The target is small ribosomal subunit protein bS6 from Caldisericum exile: MNYYEVLYIVSANLSDEERAALVSKFHEFVERNGGSLRSETEWGLKTLAYPILKQDRGYYFLAYINLPASAVKDLYYFFRVTDGFLRAMVVKKEEKKVESTPKETEVKEEPTEQSEEVQENV

The starting design is a 65-residue minibinder: SEEEEEEEAMFDRFWSYLETMMKRLSEMGLDEEEYERLLQEVLNRAMAAHHAAVERFRRERRAAQ

Predicted structure:
């Protein structure tokens, strides 16, 4: 299970309802493939010089998802074959390391071998 | 058409640049607020450059007809 950032564009030629349906299809795809949505922000309508239909703008969305690495190719395919998505990219993000084994407190120093042995002989 | 193919290639270069920049920004160890601010700046600048390039291409094509 990995953490991904997904930036995608939906055609401005769609109605509000059609756009919402595409966004829902993306979320459902993620869940059906073993993932989950963490958050999604609509960056909104932005300038776009796209070649088809002379559209000047597209709707940009930024999503953060959990998804198995094995499903990323399927996600790209989903975006490619689903009408209304203009572009998409999937960038792997690192999880925040909240805790690990306490090796941080030990590993920073040399092993204590010397201190236990040598000190006593003198 | 040739025009659509060229404009699509221009958009693909813009999109690939964004992907490259998102990966590079992600490697910088920025906090979430700094990352989002910088990503928005990169997006805005890249979109403006892309839009200007496409407008120039369309203008030149129309003048050649």
């Amino acid at each position: 299970m990995n953490y991904y950032e997904v930036l995608y564009i939906v055609s401005a030629n769609l109605s509000d309802e059609e756009r919402a349906a595409l966004v829902s299809k993306f979320h459902e795809f993620v869940e059906r493939n073993g993932g989950s949505l963490r958050s999604e922000t609509e960056w909104g309508l932005k300038t776009l010089a796209y070649p088809i239909l002379k559209q000047d703008r597209g709707y940009y969305f930024l999503a953060y998802i959990n998804l198995p690495a094995s499903a990323v190719k399927d996600l790209y395919y989903f975006f490619r074959v689903t009408d209304g998505f203009l572009r998409a990219m999937v960038v792997k993000k690192e999880e925040k390391k909240v805790e690990s084994t306490p090796k941080e407190t030990e590993v920073k120093e040399e092993p204590t071998e010397q201190s236990e042995e040598v000190q006593e002989n003198v | 058409s040739e025009e659509e193919e060229e404009e699509e290639a221009m958009f693909d270069r813009f999109w690939s640049y964004l992907e490259t920049m998102m990966k590079r920004l992600s490697e910088m160890g920025l906090d979430e607020e700094e990352y989002e601010r910088l990503l928005q700046e990169v997006l805005n600048r890249a979109m403006a450059a892309h839009h200007a390039a496409v407008e120039r291409f369309r203008r030149e094509r129309r003048a050649a007809q």

Two binder helices lie across the target's β-sheet. Helix 1 covers target L7, I9, R87, M89 and V91, while helix 2 meets target E5, W43, K46 and Y60. Both reach the target loop spanning L48 to P51.

Every structure and binding outcome here comes from computation, not measurement. Each trial makes one or two swaps in the parent, the best design so far.

## Trial 1: E7I+H50W

Binder E7 touches target P51, and binder H50 hydrogen-bonds to the backbone of target A49. Evaluated together, the swaps hurt predicted binding. I7 moves to target Y50, and W50 covers target L48, A49 and Y50. The added packing may not repay the lost hydrogen bond, though either swap could be responsible.

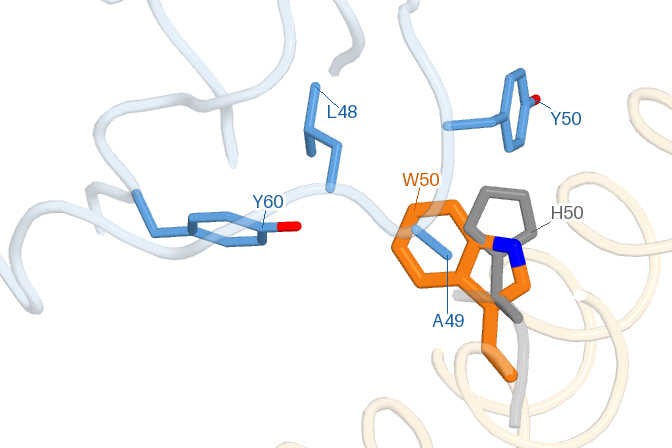
H50W beside target L48, A49 and Y50, with the old side chain gray, the new orange and target residues blue. Dashes in these pictures mark polar contacts in a single prediction; a bond that most other predictions lack is treated as absent in the text.

## Trial 2: L43N+M47L

Binder L43 and M47 both touch target K46 and Y60, and L43 also meets target W43. Predicted affinity increases, and this design becomes the parent. N43 hydrogen-bonds to target Y60, while L47 rests against target L48. Either the polar pairing or the hydrophobic fit could account for the gain.

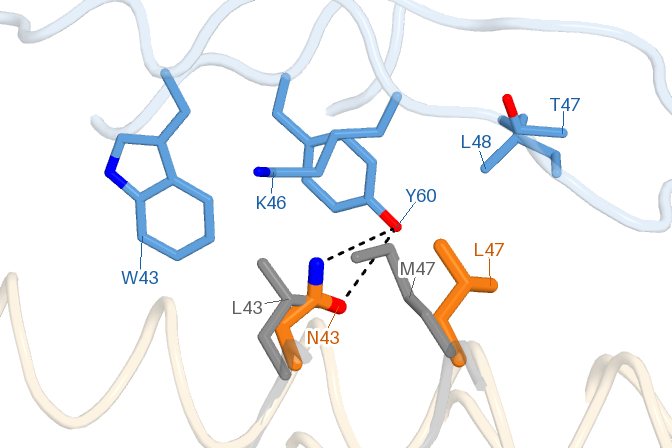
L43N+M47L near target W43, K46, L48 and Y60.

## Trial 3: E7F+S26Y

Binder E7 lies against target P51, and binder S26 hydrogen-bonds to target K93. With these swaps, engagement is expected to be impaired. F7 meets target Y50, and Y26 bonds to the backbone of target E94 and K96. These added contacts leave the decline unexplained.

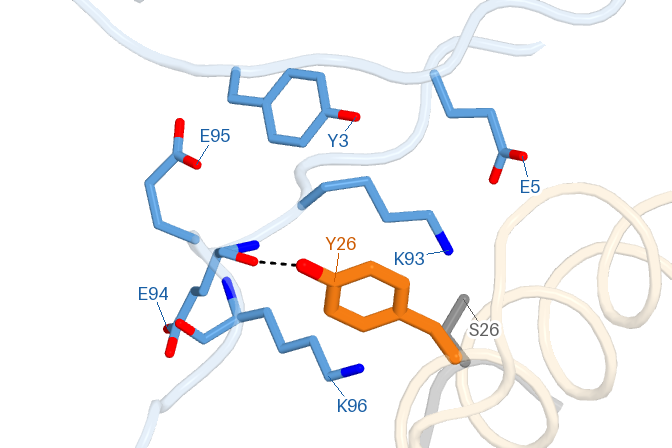
S26Y beside target K93, E94 and K96.

## Trial 4: F11A+F14M

Binder F11 sits against target Y50 and R87, while binder F14 grazes target Y60. Predicted affinity is greatly reduced. A11 scarcely reaches target Y50, M14 makes no lasting contact, and binder W15 loses target L7 and A88. Removing both rings probably undermines packing along helix 1.

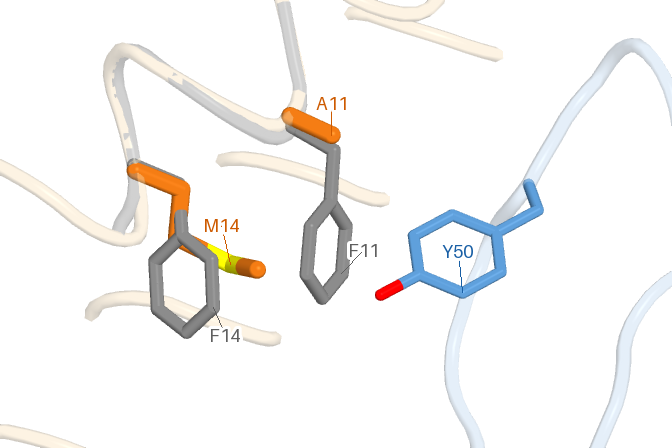
F11A+F14M near target Y50, with the old binder overlaid on the new pose.

## Trial 5: L47F

Binder L47 contacts target L48. The swap hurts modelled binding. F47 spreads over target T47, L48 and A49, but binder N43 and H50 lose their hydrogen bonds to the target. The larger ring may displace these neighbours.

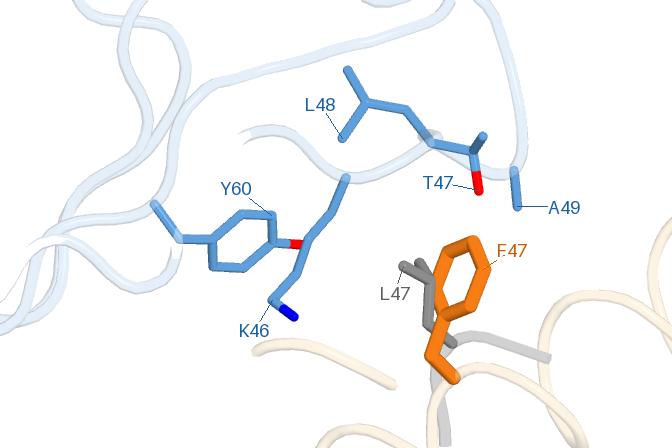
L47F beside target T47, L48, A49 and Y60.

## Trial 6: L47I

The same leucine, resting on target L48, now becomes its isomer. Predicted affinity decreases sharply relative to the parent. I47 only brushes target T47, A49 and Y60, and binder N43 separates from Y60. Branching nearer the backbone seems to fit poorly here.

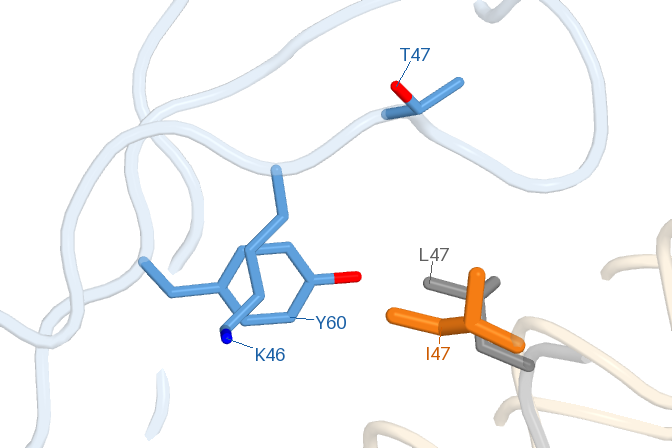
L47I near target K46, T47 and Y60, with the old binder overlaid.

## Trial 7: E19V

Binder E19 lies against target M89. If the binder takes valine here, its engagement is predicted to be severely impaired. V19 still touches M89, so the contacts offer no explanation. Valine's low helix propensity is one possibility.

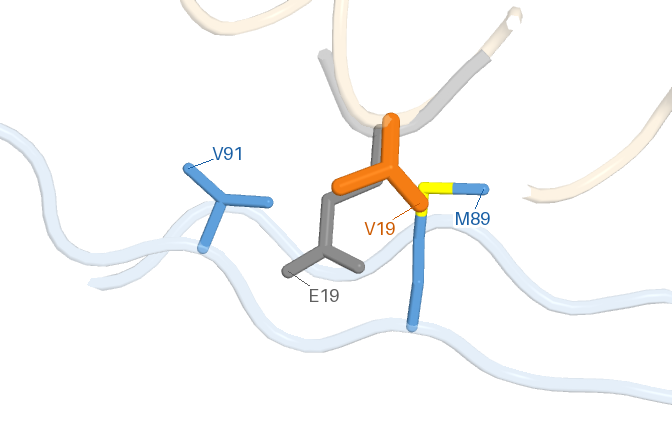
E19V beside target M89 and V91.

## Trial 8: N43I

Binder N43 touches target W43 and hydrogen-bonds to target Y60. Computed affinity after the swap is reduced. I43 keeps only W43, and the binder shifts. A small amide appears to suit the tyrosine hydroxyl better than a branched hydrocarbon does.

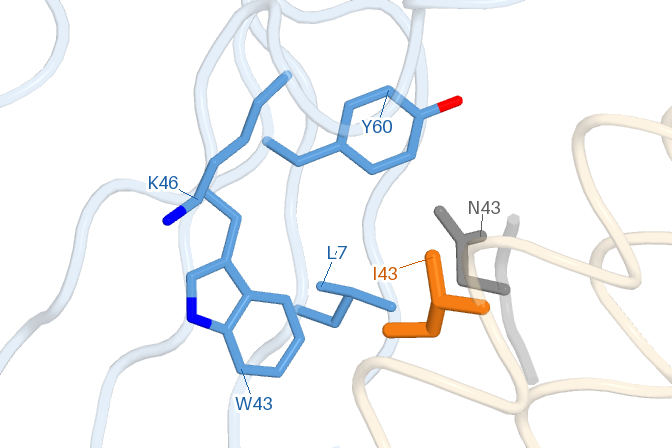
N43I near target W43 and Y60.

## Trial 9: F11I

Binder F11 contacts target Y50 and R87. Isoleucine hurts predicted binding badly. I11 retains only Y50, and binder W15 again loses target L7 and A88. This single swap suggests that the phenyl ring both covers the target and supports W15.

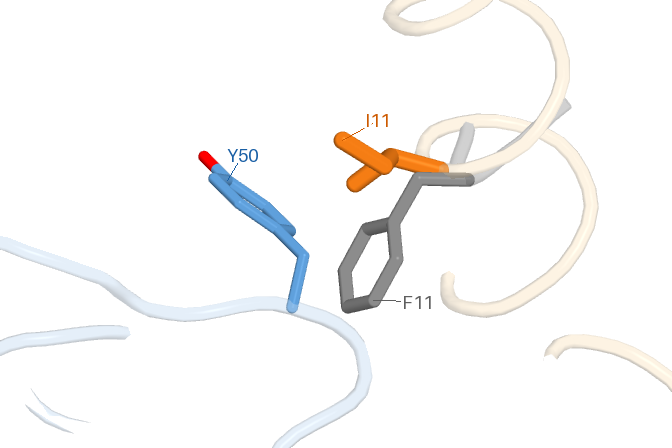
F11I beside target Y50, with the old binder overlaid.

## Trial 10: Y35H

Binder Y35 touches and hydrogen-bonds to target E5. Predicted affinity increases, making this the new parent. H35 keeps both interactions, and binder F11 picks up target L48. The smaller ring may let the helices settle better while still satisfying the carboxylate.

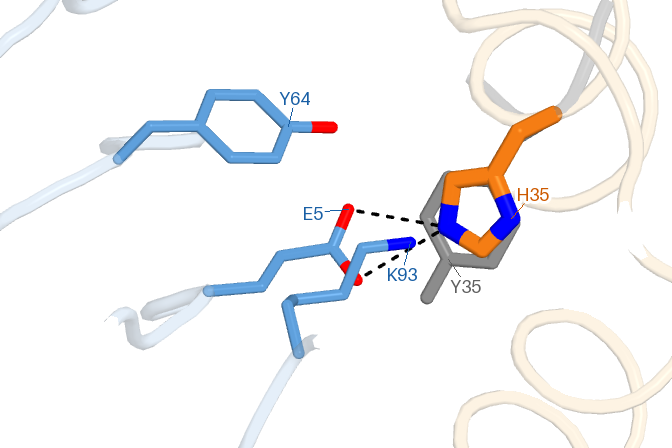
Y35H near target E5, Y64 and K93, with the old binder overlaid.

## Trial 11: W15V+L39W

Binder W15 covers target L7, I9, R87, A88 and M89 and bonds to the A88 backbone. Binder L39 touches target W43 and L62. With both swaps, engagement is expected to be greatly impaired. The binder cannot be placed reliably, so its new contacts are unknown. Losing the broad indole at 15, crowding at 39, or both could be responsible.

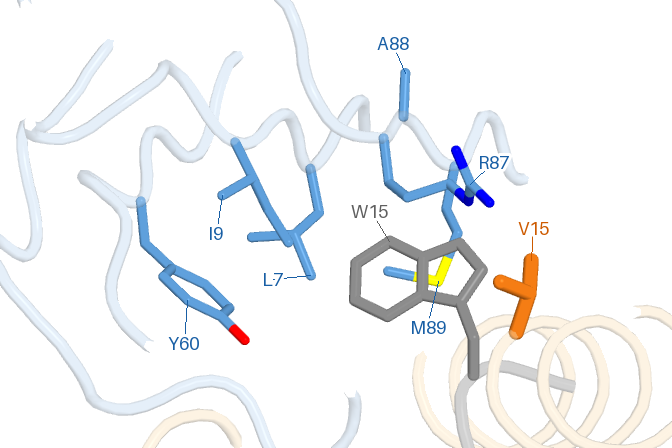
W15V with target L7, I9, R87, A88 and M89.

## Trial 12: E7A

Binder E7 rests on target P51. Predicted affinity after the swap is reduced. A7 just grazes target Y50, and the binder shifts, losing hydrogen bonds to target K93 and Y60. Glutamate's contact with the proline, also lost with isoleucine and phenylalanine, may help position helix 1.

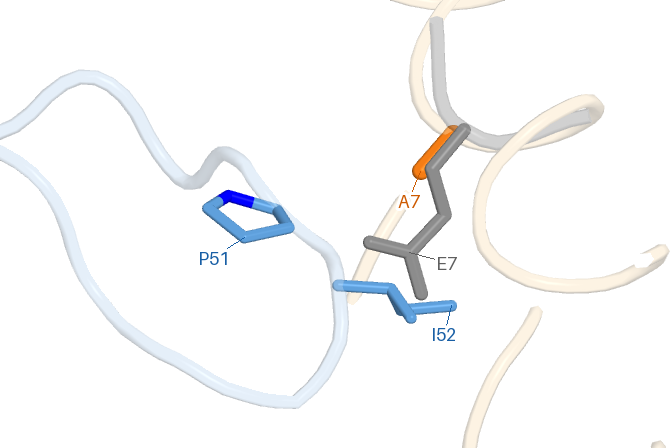
E7A beside target P51 and I52.

## Trial 13: L18F

Binder L18 contacts target L7 and M89. Phenylalanine hurts modelled binding considerably. F18 touches the same pair, while binder S26 loses its bond to target K93. The ring may be too bulky, though the contacts alone hardly explain so large a decline.

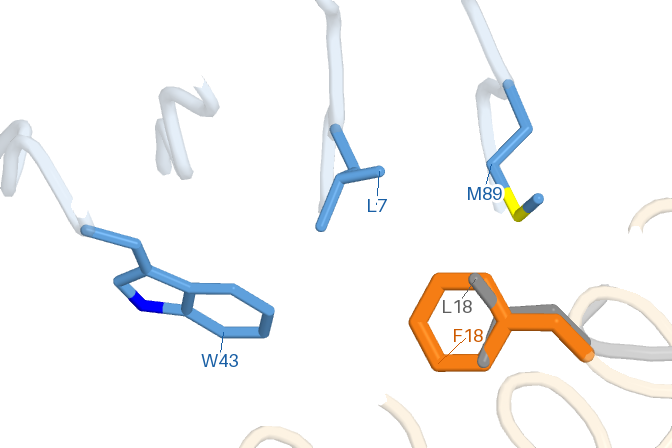
L18F near target L7, W43 and M89.

## Trial 14: H35Y+Q40K

Binder H35 bonds to target E5, and binder Q40 lies on target W43. Predicted affinity decreases relative to the parent. Y35 and K40 preserve those contacts. Undoing trial 10 could account for the decline, leaving the effect of lysine uncertain.

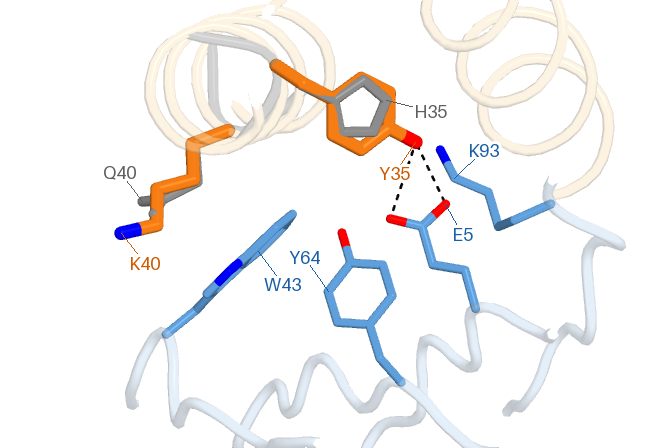
H35Y+Q40K near target E5 and W43, with the old binder overlaid.

## Trial 15: L30F+L39K

The backbone of binder loop residue L30 bonds to target K96, and binder L39 touches target W43 and L62. With these swaps, engagement is expected to suffer greatly. The binder shifts, and F30 has no stable contact. K39 forms a salt bridge with target E5 but leaves L62 and approaches target K93. Charge repulsion and lost hydrophobic packing may both contribute.

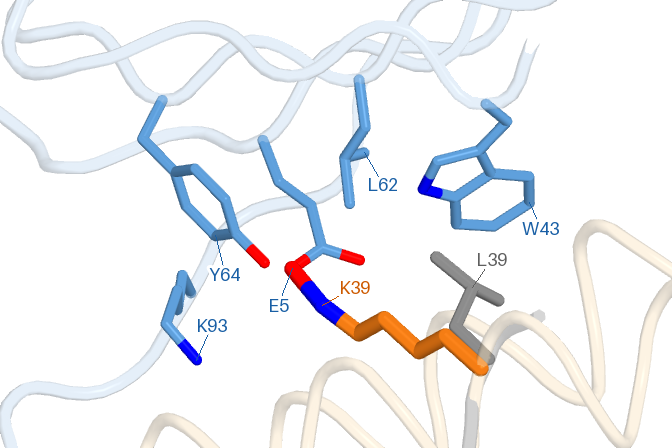
L39K near target E5, W43, L62 and K93, with the old binder overlaid.

## Trial 16: L18I+H51N

Binder L18 touches target L7 and M89. Binder H51 touches target T47 and A49, bonding to the T47 backbone. Predicted affinity is improved, and this design becomes the parent. I18 keeps only M89, while N51 bonds to the backbone of both T47 and A49. Binder Q40 gains a bond to target K46, although binder N43 loses its bond to target Y60. Asparagine's donor and acceptor may suit the exposed backbone, but neither swap is tested alone.

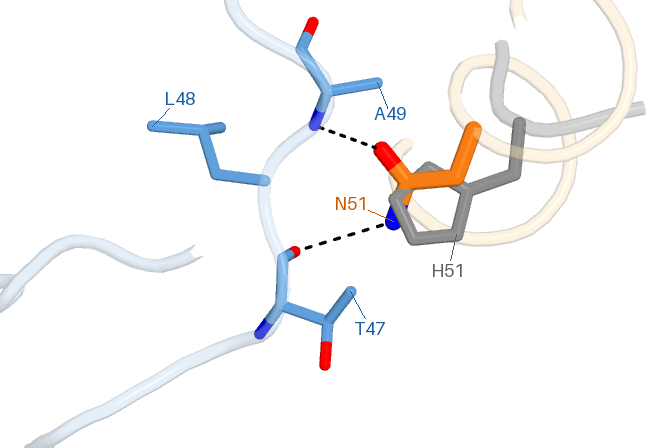
H51N beside target T47, L48 and A49.

## Trial 17: N44I+L47R

Binder N44 hydrogen-bonds to target K46, and binder L47 touches target K46, L48 and Y60. The pair strongly hurts predicted binding. R47 bonds to the backbone of target T47, but I44 makes no lasting contact, and binder Q40 also loses its bond to K46. Removing that lysine's partners while placing a positive charge beside it is probably unfavorable.

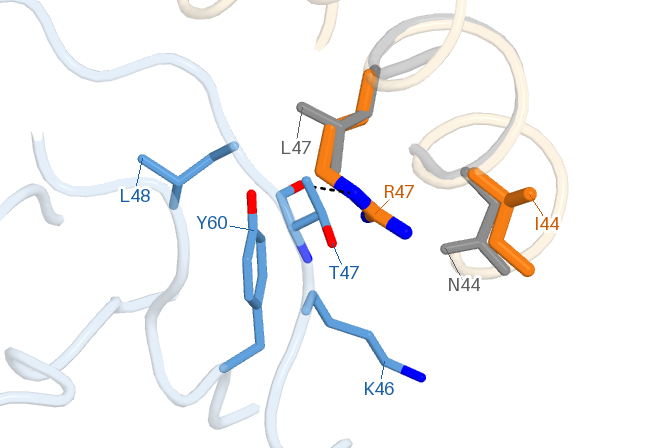
N44I+L47R near target K46, T47, L48 and Y60, with the old binder overlaid.

## What the target wants

The best design comes from trial 16 and carries L18I+Y35H+L43N+M47L+H51N. It is predicted to bind far better than the start, with a confidently modelled interface.

Its sequence is: SEEEEEEEAMFDRFWSYIETMMKRLSEMGLDEEEHERLLQEVNNRALAAHNAAVERFRRERRAAQ

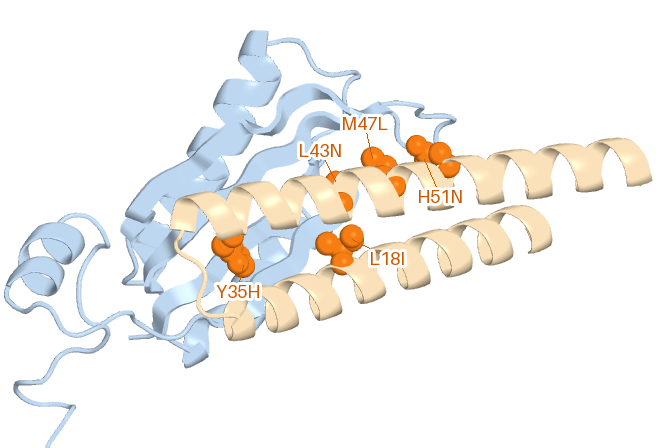
The final complex, with the target pale blue, the binder pale orange and side chains that differ from the start as orange spheres.

On helix 1, the predictions favor aromatic anchors: F11 against target Y50 and R87, and probably W15 across target L7, I9 and M89. They also favor an aliphatic residue at 18 and glutamate at 7 and 19, beside target P51 and M89 respectively.

On helix 2, they favor compact polar side chains: H35 for target E5, N43 beside target Y60, Q40 and N44 for target K46, and H50 and N51 for the backbone around target A49. Leucines at 39 and 47 supply hydrophobic packing between them. The evidence for positions 15, 39, 40, 44, 50 and 51 comes only from paired swaps and is less certain.

The predictions argue against shrinking the aromatic anchors, placing phenylalanine at 18 or 47, and using β-branched residues at 19, 43 or 47. Positive charges near target K46 or K93 also look unfavorable. Extra contacts alone are a poor guide, since a larger side chain can reach more of the target while its neighbours lose their hold.